A minibinder against haloalkane dehalogenase

A leucine in a surface loop of haloalkane dehalogenase offers a binder a nonpolar knob, set between helices that carry more hydrophobic side chains. The binder considered here has 63 residues. Every structure and binding outcome below is computed, and none is measured.

Target sequence: MEPDYRTWIAGGSHLELSGHRIFHRQDGPIDGRPVTLLHGYPTSSHDWVSILPALTESGCRVTTLDFLGFGASDKPRGHDYRMTEQATLVEQLWQRLGITGTALVAHDYGVSVAQELLARDSTRVRRMAWLNGGLYPDLYRPLPIQHLMTTPIGRLLNPLMSETTFRMTLRRILGRPVPDADLHQMWLAMTDGGGKHVQWALNRYHAERRANAGRWQQALENYSGPVLFVWGPADPISGGHLLPRLRERVPKARFEVLDEAPATGHYPQVENPGPVAAALVEFLAAQS

Starting binder: GMTPEHVKEIVEHMKLMAKPYKGDEDAIKKYLLGGKIMLEHVSSVSEEQKEEYMRQMREAAYN

The predicted pose of the binder on its target:
């Protein structure tokens, strides 16, 4: 993952949105096709670093942010982190940057933020690309330790997380080898600004998905623009077991299933950037 | 409910979590309390096995 996390953060800036400092980047031609990338839990916008050059070289103007409580954005303690708040912060970022229409690419935690943005006003989203994420809460399959960390016990244990256990957990959900140096960058993103202390509060998003399931599923299923799924079938959490539901409910979508051995897991843009970048470049090229 | 296999997996993960806590009694206390509360809510594992798991987690924290 080059450049590294610290260099990535140095290449962006902060905006104050709703009283919080929110890290963002804009990359590529100023007049390029607008694209917004939404990262997952528990990492940051740095998850996109390996695919960003292909997007910008193809003529995309790419906007990325770190969500509140992630990466280089503020991580307030005692805060009620909601994905609906994250959607509001994305809208405020768009407003401040003069973005009135954009393609949207979302991964993991970011897929629910994208569903909320679509539910509010889908006319702002020119094209929609989905990477592995919990789009259907009834199909979600967390690892046992991940489930434990969402309970009140997790409030006690989340600040005690080590890089060793973080890397071990990531390797269980990745389908392809990722260098230790890259897993270290993901750890730096999670721990930046005292991030270990907000993990329990951030993990309440599973309940929010269940509470909003109807609204967010309708937003996914009823979106009228072009749709792409770039999907790691080896993902034990939200992988191949979602594909039958996605094909049934979003039959117009194009599917790029990353099943060439070793099959891609939970982080397609990290573990298999070449094919992910190629699929996104092709999909975004028709944007006017 | 958690299966015996899920409980074993969690305990093995927690034993790895303990490694950096050596010499930090506050962290060790929180870690062991978390383990105890988790096992108290498990019905699929005997009380004898729960005691053995607690012994293993304590050993991991001090070794």
């Amino acid at each position: 993952m080059e450049p590294d996390y610290r260099t990535w953060i140095a290449g962006g800036s902060h905006l104050e949105l709703s009283g919080h400092r929110i890290f963002h980047r804009q990359d590529g031609p100023i007049d390029g096709r607008p694209v917004t990338l939404l990262h997952g839990y528990p990492t940051s916008s740095h998850d996109w670093v390996s695919i960003l050059p292909a997007l910008t070289e193809s003529g995309c103007r790419v906007t990325t942010l770190d969500f509140l409580g992630f990466g280089a954005s503020d991580k307030p303690r005692g805060h009620d982190y909601r994905m609906t708040e994250q959607a509001t912060l994305v809208e405020q970022l768009w407003q401040r940057l003069g973005i009135t229409g954009t393609a949207l690419v979302a991964h993991d935690y970011g897929v629910s933020v994208a569903q909320e943005l679509l539910a509010r006003d889908s006319t702002r989203v020119r094209r929609m690309a989905w990477l592995n994420g919990g789009l259907y809460p009834d199909l979600y399959r967390p690892l046992p330790i991940q489930h434990l960390m969402t309970t009140p016990i997790g409030r006690l244990l989340n600040p005690l997380m080590s890089e060793t256990t973080f890397r071990m957990t990531l390797r269980r959900i990745l389908g392809r080898p990722v260098p230790d140096a890259d897993l270290h960058q993901m750890w730096l993103a999670m721990t930046d600004g005292g991030g270990k202390h907000v993990q329990w509060a951030l993990n309440r998003y599973h309940a929010e998905r269940r509470a909003n399931a109807g609204r967010w599923q309708q937003a996914l299923e009823n979106y009228s623009g072009p749709v792409l799924f770039v999907w790691g079938p080896a993902d034990p959490i939200s992988g191949g077991h979602l594909l039958p539901r996605l094909r049934e409910r979003v039959p117009k979508a194009r599917f790029e299933v990353l099943d060439e051995a070793p099959a891609t897991g939970h982080y397609p843009q990290v573990e298999n950037p070449g094919p992910v970048a190629a699929a996104l470049v092709e999909f975004l090229a028709a944007q006017s | 409910g958690m299966t015996p296999e899920h409980v074993k997996e969690i305990v093995e993960h927690m034993k790895l979590m303990a490694k950096p806590y050596k010499g930090d009694e506050d962290a060790i206390k929180k870690y062991l309390l978390g383990g105890k509360i988790m096992l108290e809510h498990v019905s699929s594992v005997s009380e004898e096995q729960k005691e053995e798991y607690m012994r293993q987690m304590r050993e991991a924290a001090y070794n």

That leucine is the target's Leu160, and Met17 and Tyr21 of the binder's first helix rest against it. The same helix reaches target Pro144, Ile145, Thr165 and Met168, while its Glu9 forms a salt bridge with Arg172. The second helix covers target Leu148, Ile153 and Leu156. Each variant is built on, and compared with, the best design so far, called the current lead.

The first variant carries M17N, and the predicted outcome is a decline in binding. Binder Met17 lies against target Leu160 and Thr165, and a short, polar asparagine probably covers them poorly. The variant has no reliable pose, however, so its contacts are unknown. The starting design remains the current lead.

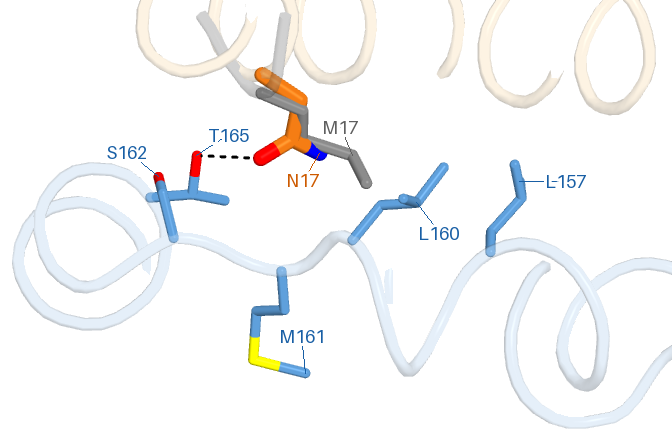
M17N near target Leu160 and Thr165, with the old side chain gray, the new one orange and target residues blue. In every panel, a dashed line is a polar contact in that particular model; the discussion ignores those that don't recur across predictions.

M2Y registers a large rise in predicted affinity. Methionine, in the binder's N-terminal loop, has no consistent partner. Tyrosine lies against target His147 and hydrogen-bonds both to it and to the backbone of Leu148. Its ring and hydroxyl apparently add an anchor that outweighs the contacts lost elsewhere, binder Met17 with target Thr165 and binder Pro20 with target Ser162. The edit is kept.

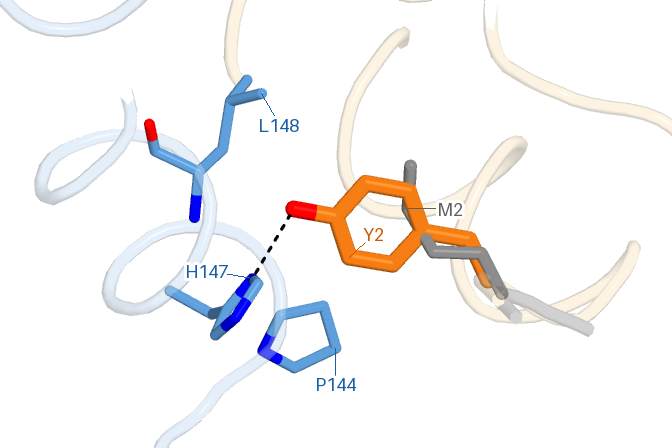
M2Y with target Pro144, His147 and Leu148.

For H6D, the prediction is essentially unchanged affinity. Histidine and aspartate at this first-helix position both rest on target Pro144, suggesting that the contact does not require a ring. The current lead keeps histidine.

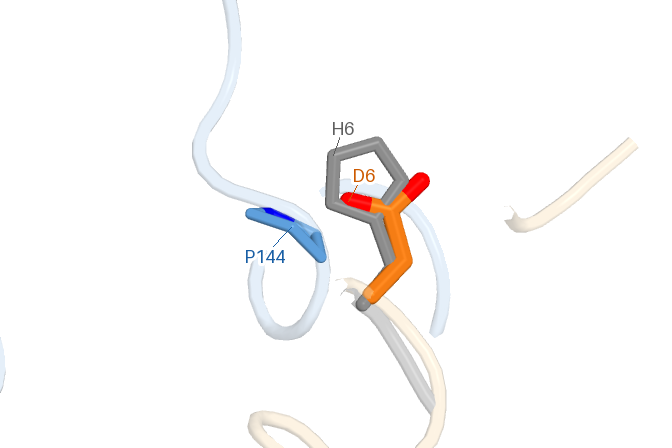
H6D beside target Pro144.

In silico, Y31I should raise affinity. Tyrosine on the binder's second helix only grazes target Leu157 and Leu160, whereas isoleucine settles against Leu160, as binder Lys30 now does too. A compact aliphatic side chain seems to fit this leucine better than a long aromatic one. The variant becomes the current lead.

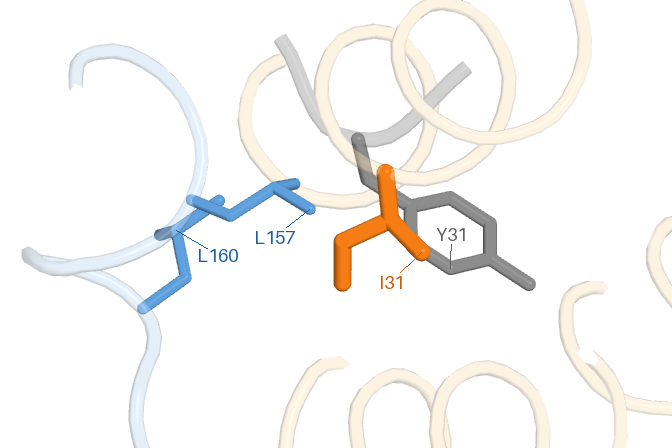
Y31I with target Leu157 and Leu160.

Adding H6D+I37L is expected to tighten binding. Binder position 6 still meets target Pro144, and position 37, on the second helix, still meets Ile153, so the contacts do not explain the gain. The earlier neutrality of H6D points toward leucine's different branching, but I37L is not tested alone. Both edits are carried forward.

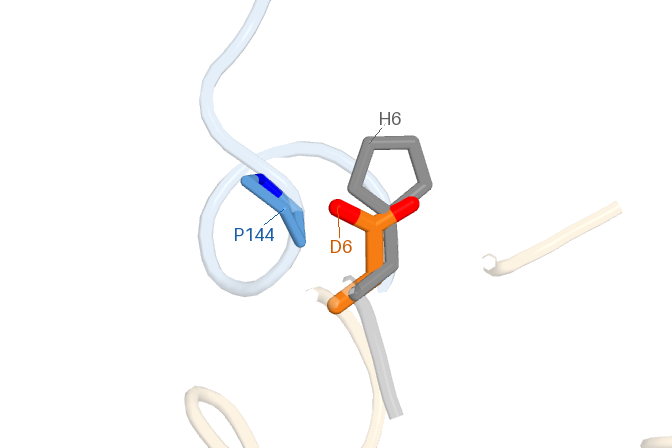
The H6D edit of the pair, beside target Pro144.

What L16V does, by computation, is leave binding about as it was. Leucine on the first helix touches target Met168. Valine touches Thr164 and Thr165 as well, but binder His13 loses its contact with Met168, and the changes may cancel. The current lead stands.

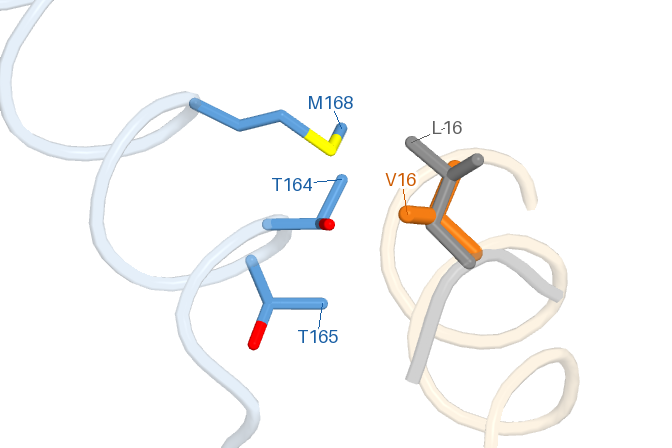
L16V with target Thr164, Thr165 and Met168.

The next variant carries L16K+I31T, and the predicted outcome is a steep decline. Lysine keeps the contact with target Met168 but brings a charge near that nonpolar side chain. Threonine only skims target Leu157 and Leu160, giving up isoleucine's seat on Leu160. Either loss of hydrophobic character could be responsible, and neither edit is kept.

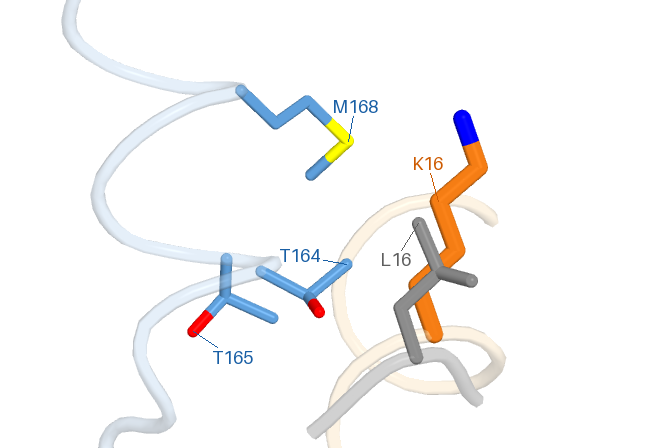
L16K with target Thr164, Thr165 and Met168.

H13Q+L33W registers a large fall in predicted affinity. Histidine on the first helix spans target Ile145, Thr165 and Met168, while glutamine retains only Ile145. Tryptophan on the second helix meets target Leu156, as leucine does. Binder Tyr21 also loses a hydrogen bond that it makes to target Lys196 in the current lead. Thinner packing at 13 or added bulk at 33 could be the cause, and both edits are dropped.

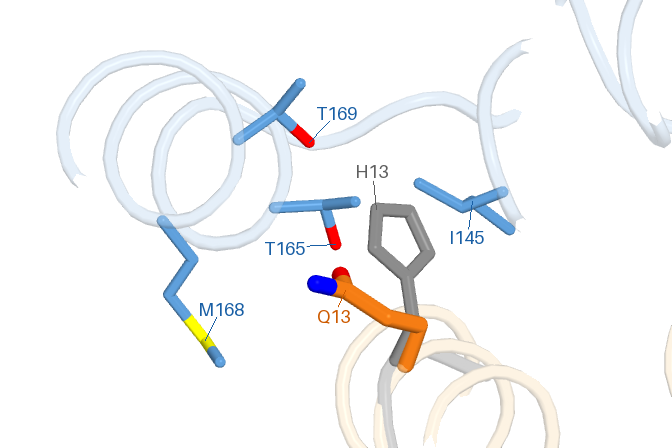
H13Q with target Ile145, Thr165, Met168 and Thr169.

For M14L+L16V+P20S, the prediction is a gain in affinity. Along the first helix, Leu14 has less contact with target Leu157 than methionine does, and Val16 again reaches Thr164, Thr165 and Met168. Ser20 hydrogen-bonds to target Ser162, which proline only brushes. That bond, or the removal of a helix-straining proline, is a plausible cause, especially as L16V alone is neutral, but the credit cannot be assigned. All three edits enter the current lead.

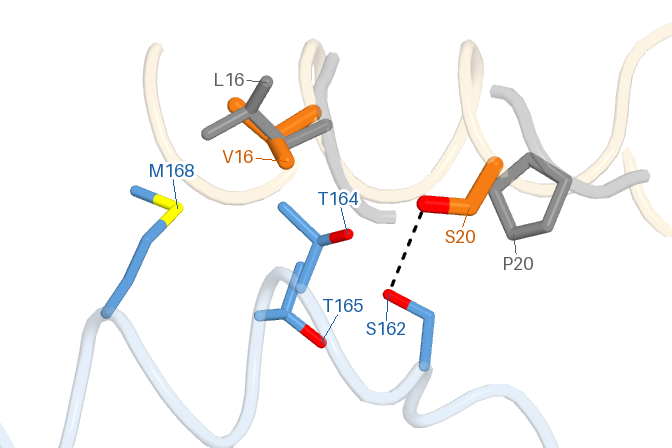
L16V and P20S with target Ser162, Thr164, Thr165 and Met168.

In silico, L14R+I31V+L37I should lower affinity sharply. The binder adopts a different pose, with Arg14 hydrogen-bonded to the backbone of target Ala10 and Gly12. Position 31 leaves target Leu160 and just reaches Ala10, while position 37 loses Ile153 and finds no lasting partner. A long, charged arginine may be unwelcome near target Leu157, though the other edits also alter hydrophobic contacts. The variant is set aside.

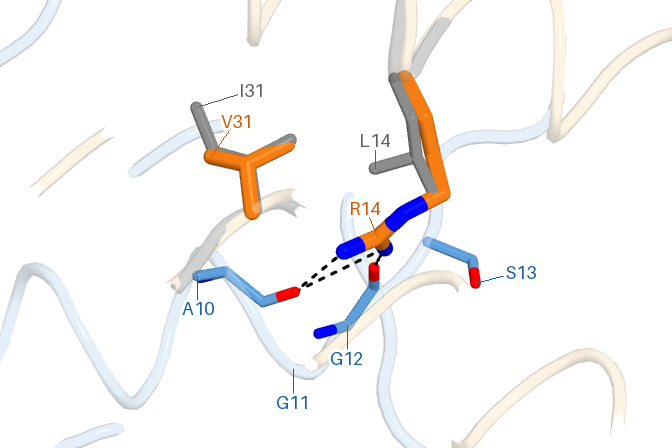
L14R and I31V near target Ala10 and Gly12, with the old binder laid onto the new pose.

Adding A27I is expected to make little difference. Alanine on the second helix scarcely reaches target Leu160, and isoleucine closes the gap. The extra contact may add little because other binder residues already surround that leucine. Alanine stays.

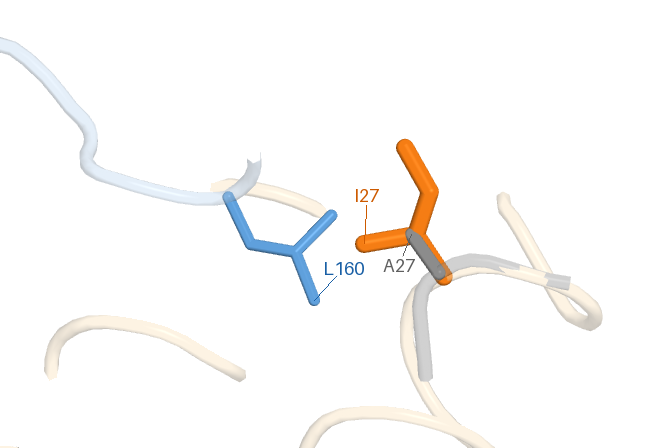
A27I beside target Leu160.

H13V leaves modelled binding much as it was. In the current lead, histidine touches target Ile145 and Thr165. Valine touches both and also Met168, and binder Met17 regains Thr165. A small branched side chain apparently substitutes for the ring, but the edit is not adopted.

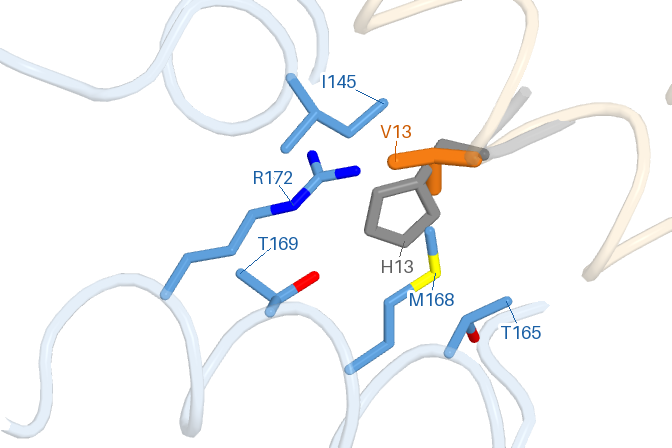
H13V with target Ile145, Thr165, Met168, Thr169 and Arg172.

With H13L, the predicted outcome is a severe decline. Histidine's contacts with target Ile145 and Thr165 give way to a complex too uncertain to interpret. Since valine is tolerated, leucine's shape is a likelier problem than its lack of polarity. Histidine is retained.

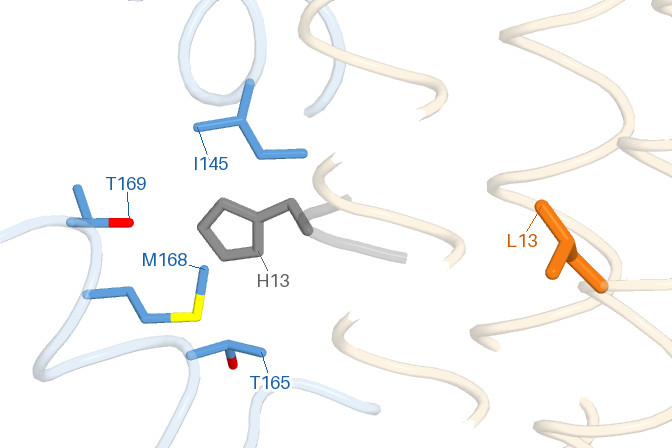
H13L laid onto the earlier design's pose, with target Ile145, Thr165, Met168 and Thr169.

L33F registers about level in predicted affinity. Leucine sits against target Leu156, while phenylalanine makes only glancing contact, which suggests that close packing here is not essential. The current lead is unchanged.

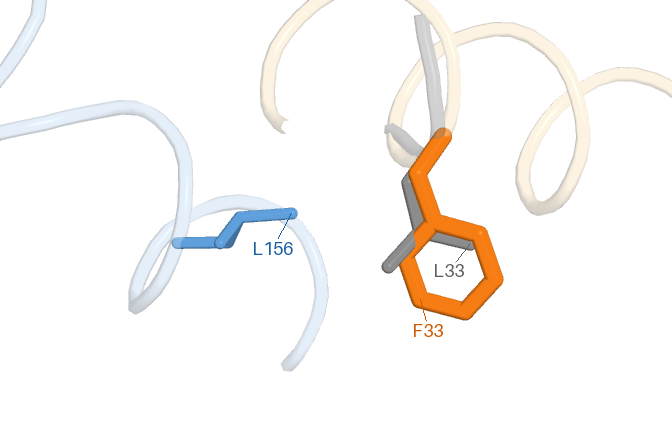
L33F beside target Leu156.

The best design overall carries M2Y+H6D+M14L+L16V+P20S+Y31I+I37L. It is predicted to bind far better than the start, and its interface is modelled with confidence.

Final binder: GYTPEDVKEIVEHLKVMAKSYKGDEDAIKKILLGGKLMLEHVSSVSEEQKEEYMRQMREAAYN

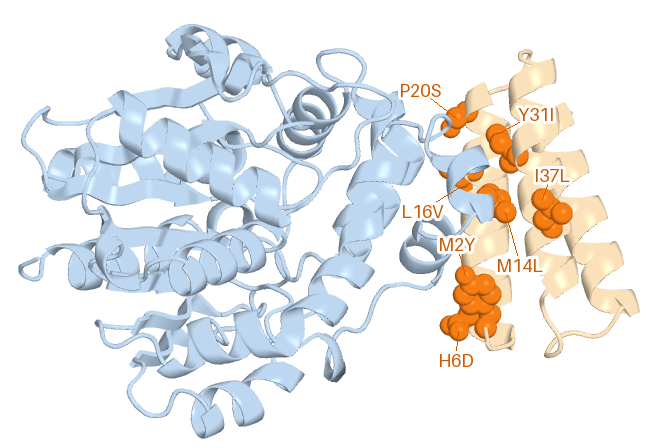
The whole final complex, with the target pale blue, the binder pale orange and side chains that differ from the start as orange spheres.

Against this target, the predictions favor a fitted hydrophobic center bordered by polar anchors. Binder Met17, Tyr21, Lys30 and Ile31 surround target Leu160, while binder Leu37 and Met38 cover target Ile153 and Leu148. The clearest single gain comes from tyrosine at binder position 2, which combines packing on target His147 with hydrogen bonds. In the other polar links, binder Tyr21 bonds to target Lys196 and the backbone of Leu160 and Met161, binder Ser20 to Ser162, and binder Glu9 to Arg172.

The predictions accept histidine or aspartate at binder position 6, histidine or valine at 13, leucine or valine at 16, and leucine or phenylalanine at 33. They disfavor asparagine at 17 and leucine at 13. With less certainty, because those edits come in groups, they also warn against charge at 14 or 16, threonine at 31, and glutamine at 13 paired with tryptophan at 33. Extra contact alone does not ensure a predicted gain. The favored binder keeps well-shaped nonpolar side chains against the target's leucines and places polar groups where a partner awaits them.